Interviewer: What is the target here?

Designer: It is a DUF4276 family protein from Planctomycetota, and the sequence may be only one domain of it. The binder is a 63-residue minibinder built from two helices joined by a loop. Structures and outcomes are both modelled: computation predicts which way each change shifts binding, and no measurement confirms it.

Interviewer: Here are the two chains we start from.
Target: MSRVLALVEGQTEQAFVKQVLAPELSARGVFLTAALIGKPGRKGGIRPYEIVRGDILRLLKQDRQQFCTTMLDYYGLPAGWPGKAGGRGSPSSLAEHIEQAMRDDVAAAMGEGFTPTRFIPYIQMHEFEALLFSDPGVLAGVLDVPGLAETLQGIIAQCGEPERIDDSPEGAPSKRISQHSRRYNKVVHGTIAAQRIGLTRMRDRCPHFAAWLGGLGHLGSAAPG
Starting binder, the first reference: SERIRRARRLIKEMIIVAEAVQFLNERRAEEGSGDDAEDDEEEMEELLDTLAEKMQELAELLQ

In silico complex, binder last:
Amino acid sequence: MSRVLALVEGQTEQAFVKQVLAPELSARGVFLTAALIGKPGRKGGIRPYEIVRGDILRLLKQDRQQFCTTMLDYYGLPAGWPGKAGGRGSPSSLAEHIEQAMRDDVAAAMGEGFTPTRFIPYIQMHEFEALLFSDPGVLAGVLDVPGLAETLQGIIAQCGEPERIDDSPEGAPSKRISQHSRRYNKVVHGTIAAQRIGLTRMRDRCPHFAAWLGGLGHLGSAAPG
Amino acid sequence: SERIRRARRLIKEMIIVAEAVQFLNERRAEEGSGDDAEDDEEEMEELLDTLAEKMQELAELLQ
Repeated sequence: MSRVLALVEGQTEQAFVKQVLAPELSARGVFLTAALIGKPGRKGGIRPYEIVRGDILRLLKQDRQQFCTTMLDYYGLPAGWPGKAGGRGSPSSLAEHIEQAMRDDVAAAMGEGFTPTRFIPYIQMHEFEALLFSDPGVLAGVLDVPGLAETLQGIIAQCGEPERIDDSPEGAPSKRISQHSRRYNKVVHGTIAAQRIGLTRMRDRCPHFAAWLGGLGHLGSAAPG
Repeated sequence: SERIRRARRLIKEMIIVAEAVQFLNERRAEEGSGDDAEDDEEEMEELLDTLAEKMQELAELLQ
């Protein structure tokens, strides 16, 4: 049995962890909970790395038996975030470049005696809403907009896979949804859609997300090497 | 049964909406009045309407 704390940027990710991820991982002996970065309140965008880093280090020091993971959108990561510059290639390669830089920094800051596998950074490519494109029909049904399913399917056909829907101002997953549904509420509709779509479908369509979820699941039943 | 599965899904969705209401209420209490007060009021009304709609659906499903 393993306890894992996910540092998340916003309420949507907190609800996603609580309502969608945690039940699945509990069956594998992994207790996942979420904590918001910094104080509660109305905050836009992701905080500077030094703030997030401070939260990570504090949580790892408070409980030496707990794992710490993150769920942070690639979209809007501040300039200077470790590993953001110089990344190339697939969504997974971009995210892994950042994640490895974060692992290196945290390990250095924690120093001798720290077990590096206790920190599992995860960058969501490119936004949380990318996961919702795993099933355009279900997402369109939650939003109840005529013709939306075909529109969302067309976006996937153009991009190839949900994690490739990039972070351009008009092309970001969240912007594509809001362009066609004025009433879209990320917390409510996003979480309901994620719950209805389900993790099997999301893992099938989102390789980087699948790797993260698989890694977390193994914390409850890791076999000797 | 299908009716029970639909009711359970609806209840889970109502919980999601209710937690969004709770979060917004805590944010309003901590922030006080400010630039976002009118937007928060509108968001609260929308959330409560959504919750009421789902409660109505549940009541109809369980008749």
Where do they meet?

Designer: On the target, at two helical stretches, Q11 to Q19 and V187 to R196, plus loop residues G41, R42, K43, R183 and N185. The surface mixes positive charge (K18, K43, R183, R196) with a nonpolar patch (V187, V188, I192). In the starting model, binder helix 1 does most of the work: I16 rests against the target's Q19, T191 and I192, E13 forms a salt bridge with R196, and E19 forms one with K18. Binder R9 and K54 sit near R196, like charge facing like.

Interviewer: Take the first variant, E13->D on helix 1 and D40->N on helix 2. What happens?

Designer: It is expected to bind about as well as the reference, which stays in place. D13 keeps both of E13's contacts, resting on the target's I192 and pairing with R196. Residue 40 has no steady contact before or after. Presumably the retained negative charge is what matters at position 13.

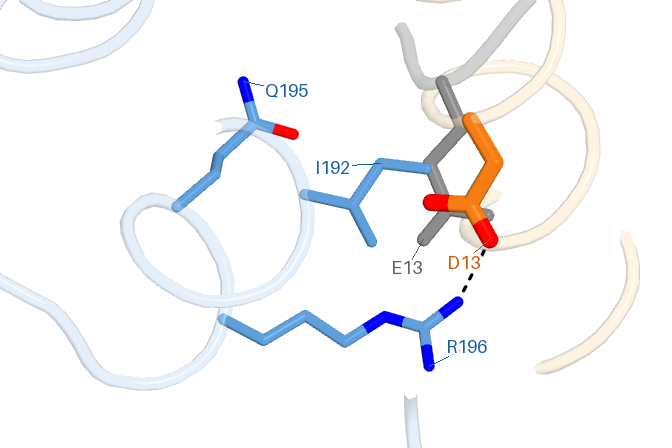
Close-up of E13->D, with the old side chain gray, the new one orange, and target residues I192, Q195 and R196 blue. Only one of the repeated predictions is pictured each time, with dashes for its possible hydrogen bonds; the text goes by what most predictions agree on, which may be fewer bonds.

Interviewer: The next variant makes four mutations: E19->A, A20->S and F23->E on helix 1, and L47->I on helix 2.

Designer: This one is predicted to impair binding, so the reference is unchanged. In the reference, E19 pairs with the target's K18 and hydrogen-bonds to Q19, F23 lies against Q11, and A20 and L47 make only light contacts. The variant's own placement is too uncertain to read new contacts from. Alanine cannot pair with K18, which may contribute, but the four mutations are not separated.

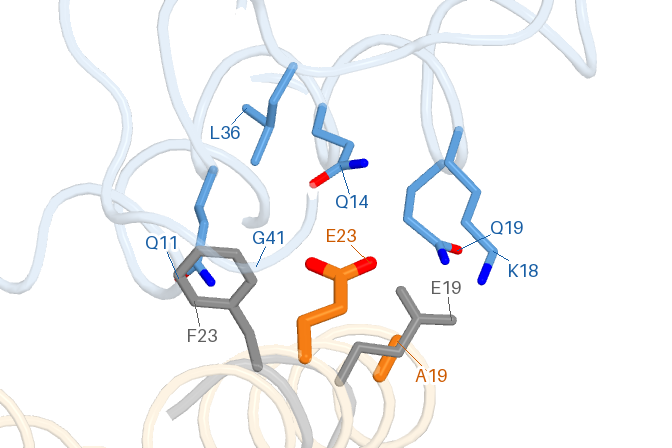
Close-up of F23->E and E19->A, with target residues Q11, Q14, K18, Q19, L36 and G41.

Interviewer: Now I15->E and A20->S on helix 1, with D36->T and E43->D on helix 2.

Designer: The variant is expected to be a weaker binder, and the reference stays. The old contacts are slight: I15 brushes the target's Q19, A20 brushes Q11, V187 and V188, E43 grazes N185, and D36 has nothing steady. Again the model gives no trustworthy docked position, so those small contacts don't explain the loss, and no single mutation can be blamed.

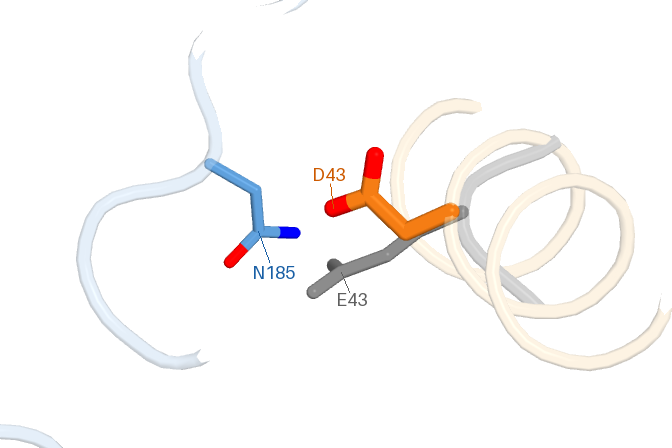
Close-up of E43->D, the variant laid onto the earlier design's pose, with target residue N185.

Interviewer: What about K12->R, E13->D and E19->D on helix 1, together with T50->I on helix 2?

Designer: It is expected to enhance affinity by a large margin, and it becomes the new reference. R12 touches the target's Q195 more lightly than K12 did. D13 keeps its contacts, and D19 keeps the K18 salt bridge but loses the hydrogen bond to Q19. I50, where threonine had no steady contact, now lightly meets N185, V188 and H189. Elsewhere, V17 settles against V188 and E53 pairs with R183. A nonpolar side chain plausibly suits the area near V188, though the gain belongs to the set of four.

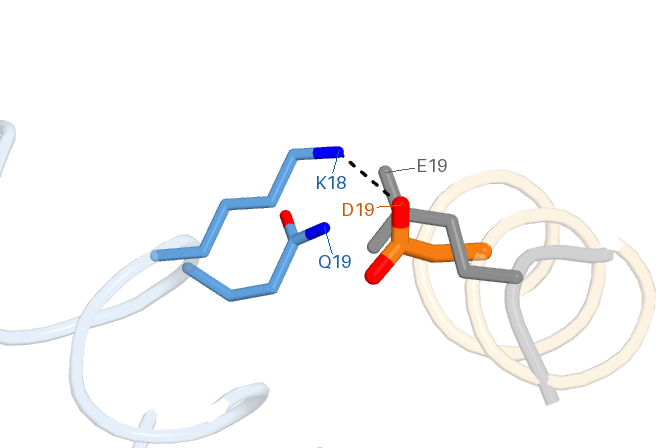
Close-up of E19->D, with target residues K18 and Q19.

Interviewer: On that new reference, D35->E in the loop and L47->R on helix 2.

Designer: The pair is computed to be favorable, a plain gain, and is carried forward. L47 only grazed the target's N185 and V188. R47 hydrogen-bonds to Q11 and lies along V187 and V188. I16 also gains contact with Q195, and I50 sits more firmly on N185 and H189. Residue 35 has no steady contact either way, so R47 is the likelier source, though not a proven one. Arginine's long side chain can offer both nonpolar surface and a polar end.

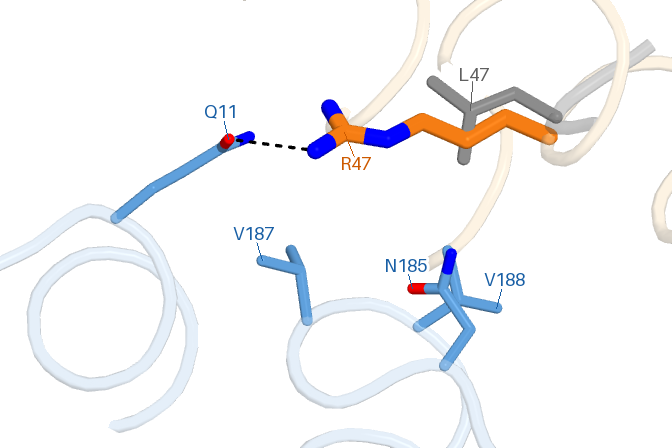
Close-up of L47->R, with target residues Q11, N185, V187 and V188.

Interviewer: Next, I16->G and D19->E, both on helix 1.

Designer: Binding is predicted to be far weaker, so the reference holds. I16 sits against four target residues, Q19, T191, I192 and Q195, while D19 pairs with K18. The variant has no reliable modelled position. Glycine has no side chain to fill I16's place, and glutamate already served at 19 in the starting design, so suspicion leans toward the glycine.

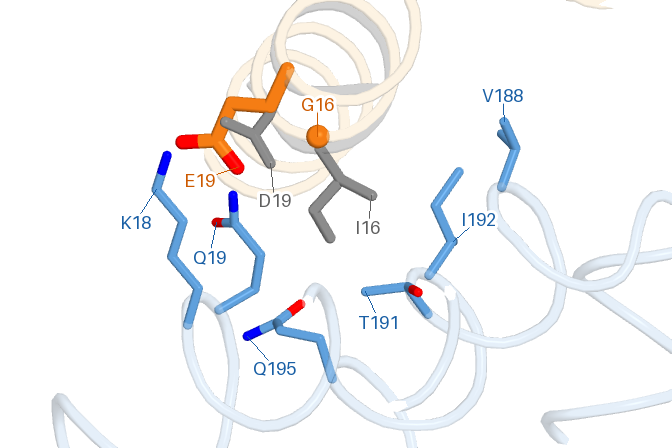
Close-up of I16->G and D19->E, the variant laid onto the earlier design's pose, with target residues K18, Q19, V188, T191, I192 and Q195.

Interviewer: And R9->T on helix 1, with D36->N, E43->F and E53->D on helix 2?

Designer: A large loss: the variant is computed to be strongly unfavorable and is dropped. In the reference, R9 lies against the target's R196 despite the shared charge, D36 pairs with R42, and E43 hydrogen-bonds to N185. E53 has no steady contact in this model. What replaces them can't be read with confidence. Neutral asparagine cannot keep a salt bridge with R42, one possible factor among four.

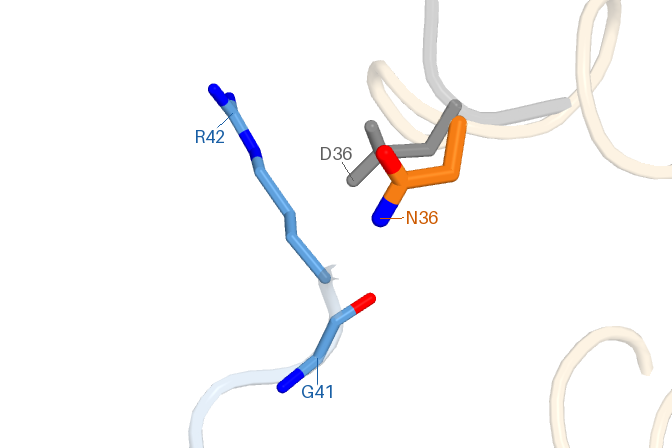
Close-up of D36->N, the variant laid onto the earlier design's pose, with target residues G41 and R42.

Interviewer: Then R9->Y, A20->L and F23->E on helix 1, plus R47->I on helix 2.

Designer: That is expected to reduce affinity, and the reference remains. Here the new contacts are readable, and several look good: Y9 still lies on the target's R196, L20 rests on V187 and V188 while its backbone hydrogen-bonds to Q11, and E23 pairs with K18. But I47 keeps only V188, losing Q11 and V187. I16 loses Q19, V17 loses V188, and D19 no longer rests on K18. Leucine is bulkier than alanine, so it may be crowding its neighbors on helix 1.

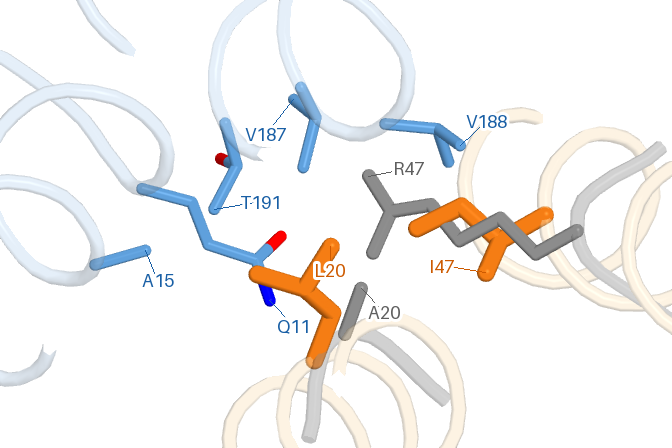
Close-up of A20->L and R47->I, with target residues Q11, A15, V187, V188 and T191.

Interviewer: D13->E and R27->K on helix 1, D36->H and E46->Q on helix 2?

Designer: There is no clear change in predicted binding, and the reference stays. E13 repeats D13's contacts with the target's I192 and R196, so either acid seems to serve there. H36 only brushes R42, without D36's salt bridge. Q46 trades contact along N185 for a hydrogen bond to it. Residue 27 has no steady contact in either version.

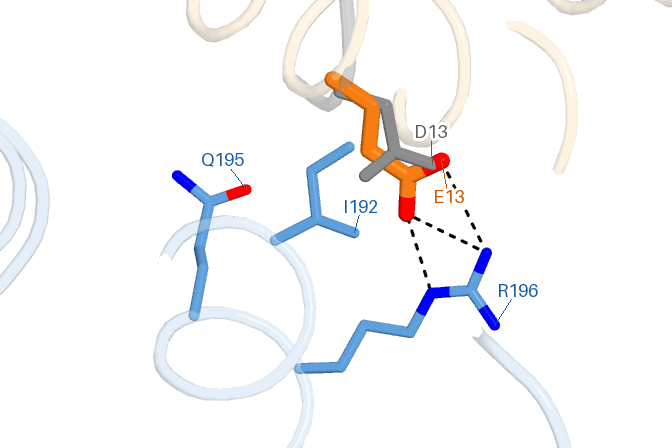
Close-up of D13->E, with target residues I192, Q195 and R196.

Interviewer: Now R9->A and D13->E on helix 1, with R47->I and I50->L on helix 2.

Designer: The variant is expected to be a much weaker binder and goes no further. A9 loses the target's R196 and just reaches Q195. I47 again keeps only V188, L50 touches V188 and H189 more lightly and loses N185, and V17 comes away from V188. D19 does gain a hydrogen bond to Q19. E13 keeps its contacts, as before, so the loss more likely lies in the other three mutations, probably through lost contact area.

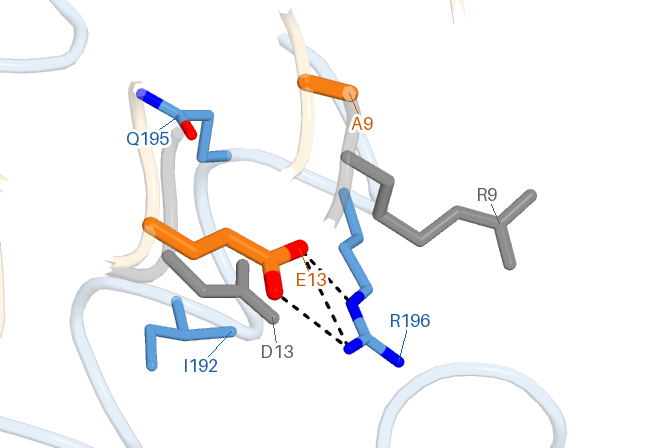
Close-up of D13->E and R9->A, with target residues I192, Q195 and R196.

Interviewer: D13->Y, I16->T and A20->M on helix 1, and I50->N on helix 2?

Designer: Computed to be highly unfavorable, so the reference is kept. D13 pairs with the target's R196, I16 covers Q19, T191, I192 and Q195, and I50 rests on N185, V188 and H189. No dependable docked model exists for the variant. Threonine and asparagine are more polar than the isoleucines they replace, a poor match for nonpolar contacts, but the mutations can't be told apart.

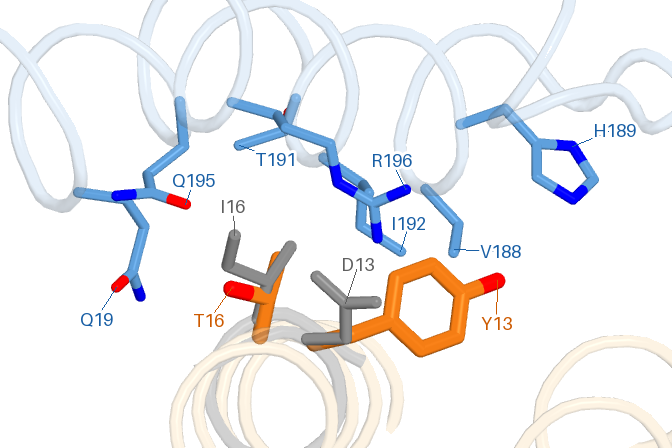
Close-up of I16->T and D13->Y, the variant laid onto the earlier design's pose, with target residues Q19, V188, H189, T191, I192, Q195 and R196.

Interviewer: What do R9->F, R12->Q and D19->M on helix 1 do, alongside I50->D on helix 2?

Designer: They are predicted to impair binding severely, and the reference stands. At risk are R9 on the target's R196, R12 on Q195, D19's salt bridge with K18, and I50's contacts with N185, V188 and H189. The variant's placement is again unreliable. Methionine has no charge to offer K18, and that may be part of the loss.

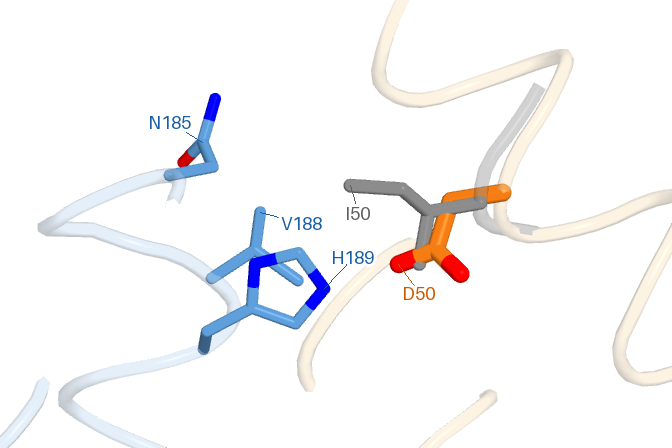
Close-up of I50->D, the variant laid onto the earlier design's pose, with target residues N185, V188 and H189.

Interviewer: Next come R12->Q and D13->W on helix 1, with R47->S and I50->M on helix 2.

Designer: Affinity is expected to drop sharply, so nothing carries over. R12 rests on the target's Q195, D13 pairs with R196, R47 spans Q11, V187 and V188, and I50 sits by V188. The model cannot place the variant with confidence. Tryptophan is large and neutral, so it cannot replace the D13 salt bridge, though three other mutations share the blame.

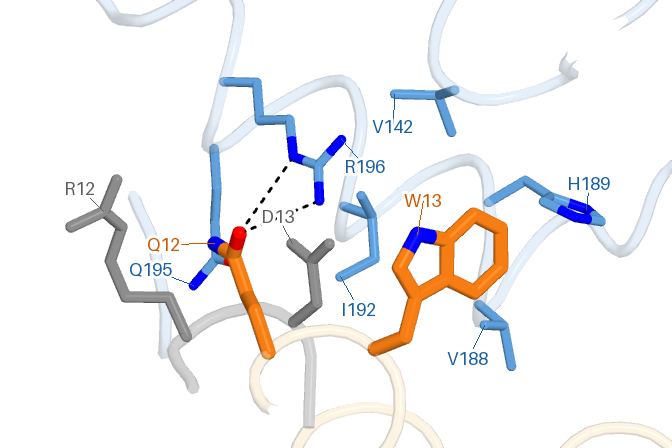
Close-up of D13->W and R12->Q, with target residues V142, V188, H189, I192, Q195 and R196.

Interviewer: And M14->V, F23->E and R28->M on helix 1, with E46->Q on helix 2?

Designer: This variant is expected to be a stronger binder, a plain improvement, and becomes the reference. F23 gives up its contact with the target's Q11 and L36, and at E23 the backbone, not the side chain, hydrogen-bonds to Q11. Q46 hydrogen-bonds to N185, where E46 rested against it. Residues 14 and 28 have no steady contacts before or after. These modest swaps don't fully explain the gain, and it can't be assigned to one mutation.

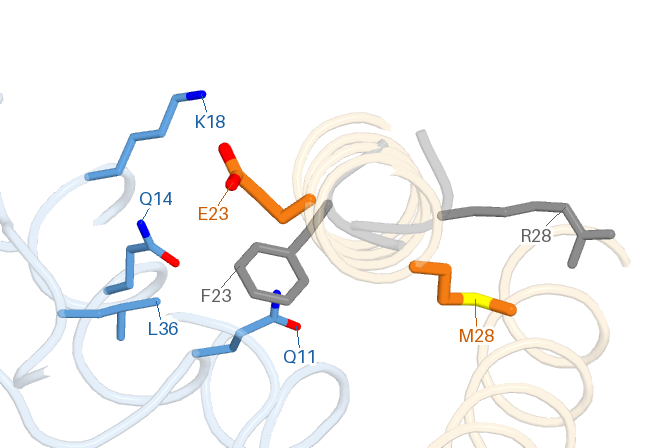
Close-up of F23->E and R28->M, with target residues Q11, Q14, K18 and L36.

Interviewer: On this reference, V17->A, L24->N and E31->S on helix 1, and E53->D on helix 2.

Designer: It is computed to be unfavorable, and the reference is retained. A17 touches the target's V188 more lightly, N24 loses a faint contact with Q11, S31 loses one with G41 and R42, and D53 loses the salt bridge with R183. New hydrogen bonds from D19 to Q19 and R27 to Q11 don't make up for this. Aspartate is shorter than glutamate, which may leave R183 out of reach.

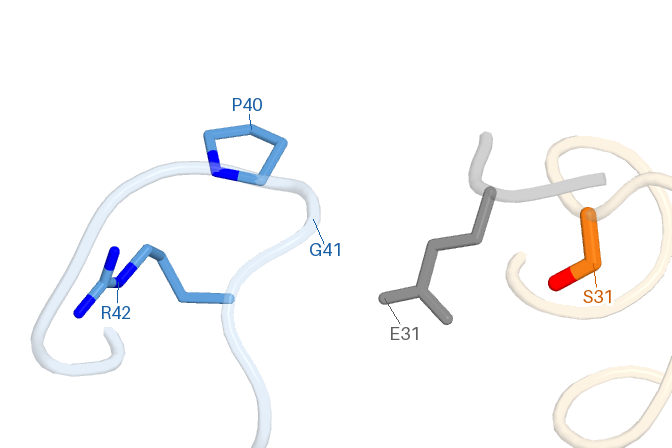
Close-up of E31->S, with target residues P40, G41 and R42.

Interviewer: So which design finishes on top?

Designer: The reference set by M14->V, F23->E, R28->M and E46->Q, built on the two earlier gains. It is predicted to bind far better than the starting design, and its modelled interface is confident.
Final binder: SERIRRARRLIRDVIIVADAVQELNERMAEEGSGEDAEDDEEEMEQRLDILAEKMQELAELLQ

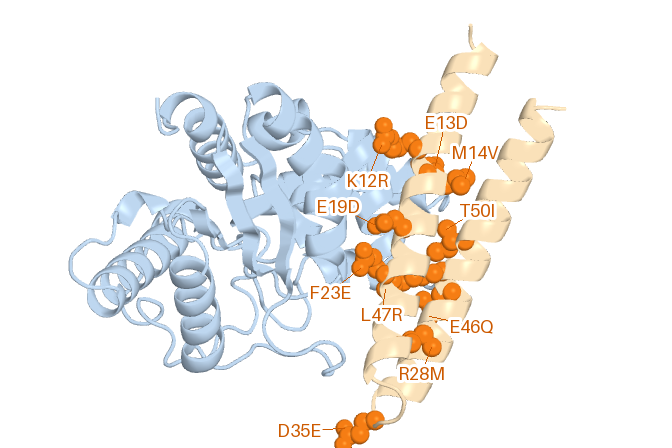
The whole final complex, target pale blue and binder pale orange, with side chains that differ from the start shown as orange spheres.

Interviewer: What does this target want from a binder?

Designer: The predictions favor a nonpolar core flanked by acids. On helix 1, keep isoleucine at 16 and valine at 17, facing the target's I192 and V188; glycine or threonine at 16 appears only in heavily losing sets. Keep an acid at 13 for R196, where aspartate and glutamate look interchangeable, and one at 19 for K18. Leave 20 small: serine, leucine and methionine there all come in losing sets.

On helix 2, arginine at 47 is the best-supported single choice, reaching Q11, V187 and V188. Isoleucine at 50 suits N185, V188 and H189, while leucine, methionine, asparagine and aspartate there all sit in losing sets. Glutamate at 43 and glutamine at 46 serve N185, and glutamate at 53 can reach R183. Aspartate at 36 contacts K43 in the final model, but histidine is tolerated in one set, so that preference is softer.

Two positions need care. Arginine at 9 sits by R196 against charge intuition, yet every set replacing it loses. Glutamate at 23 loses in two sets and gains in a third, so its value depends on its surroundings. Above all, avoid stripping charge from 13 or 19 or shrinking 16, bearing in mind that most of these mutations are tested only in company.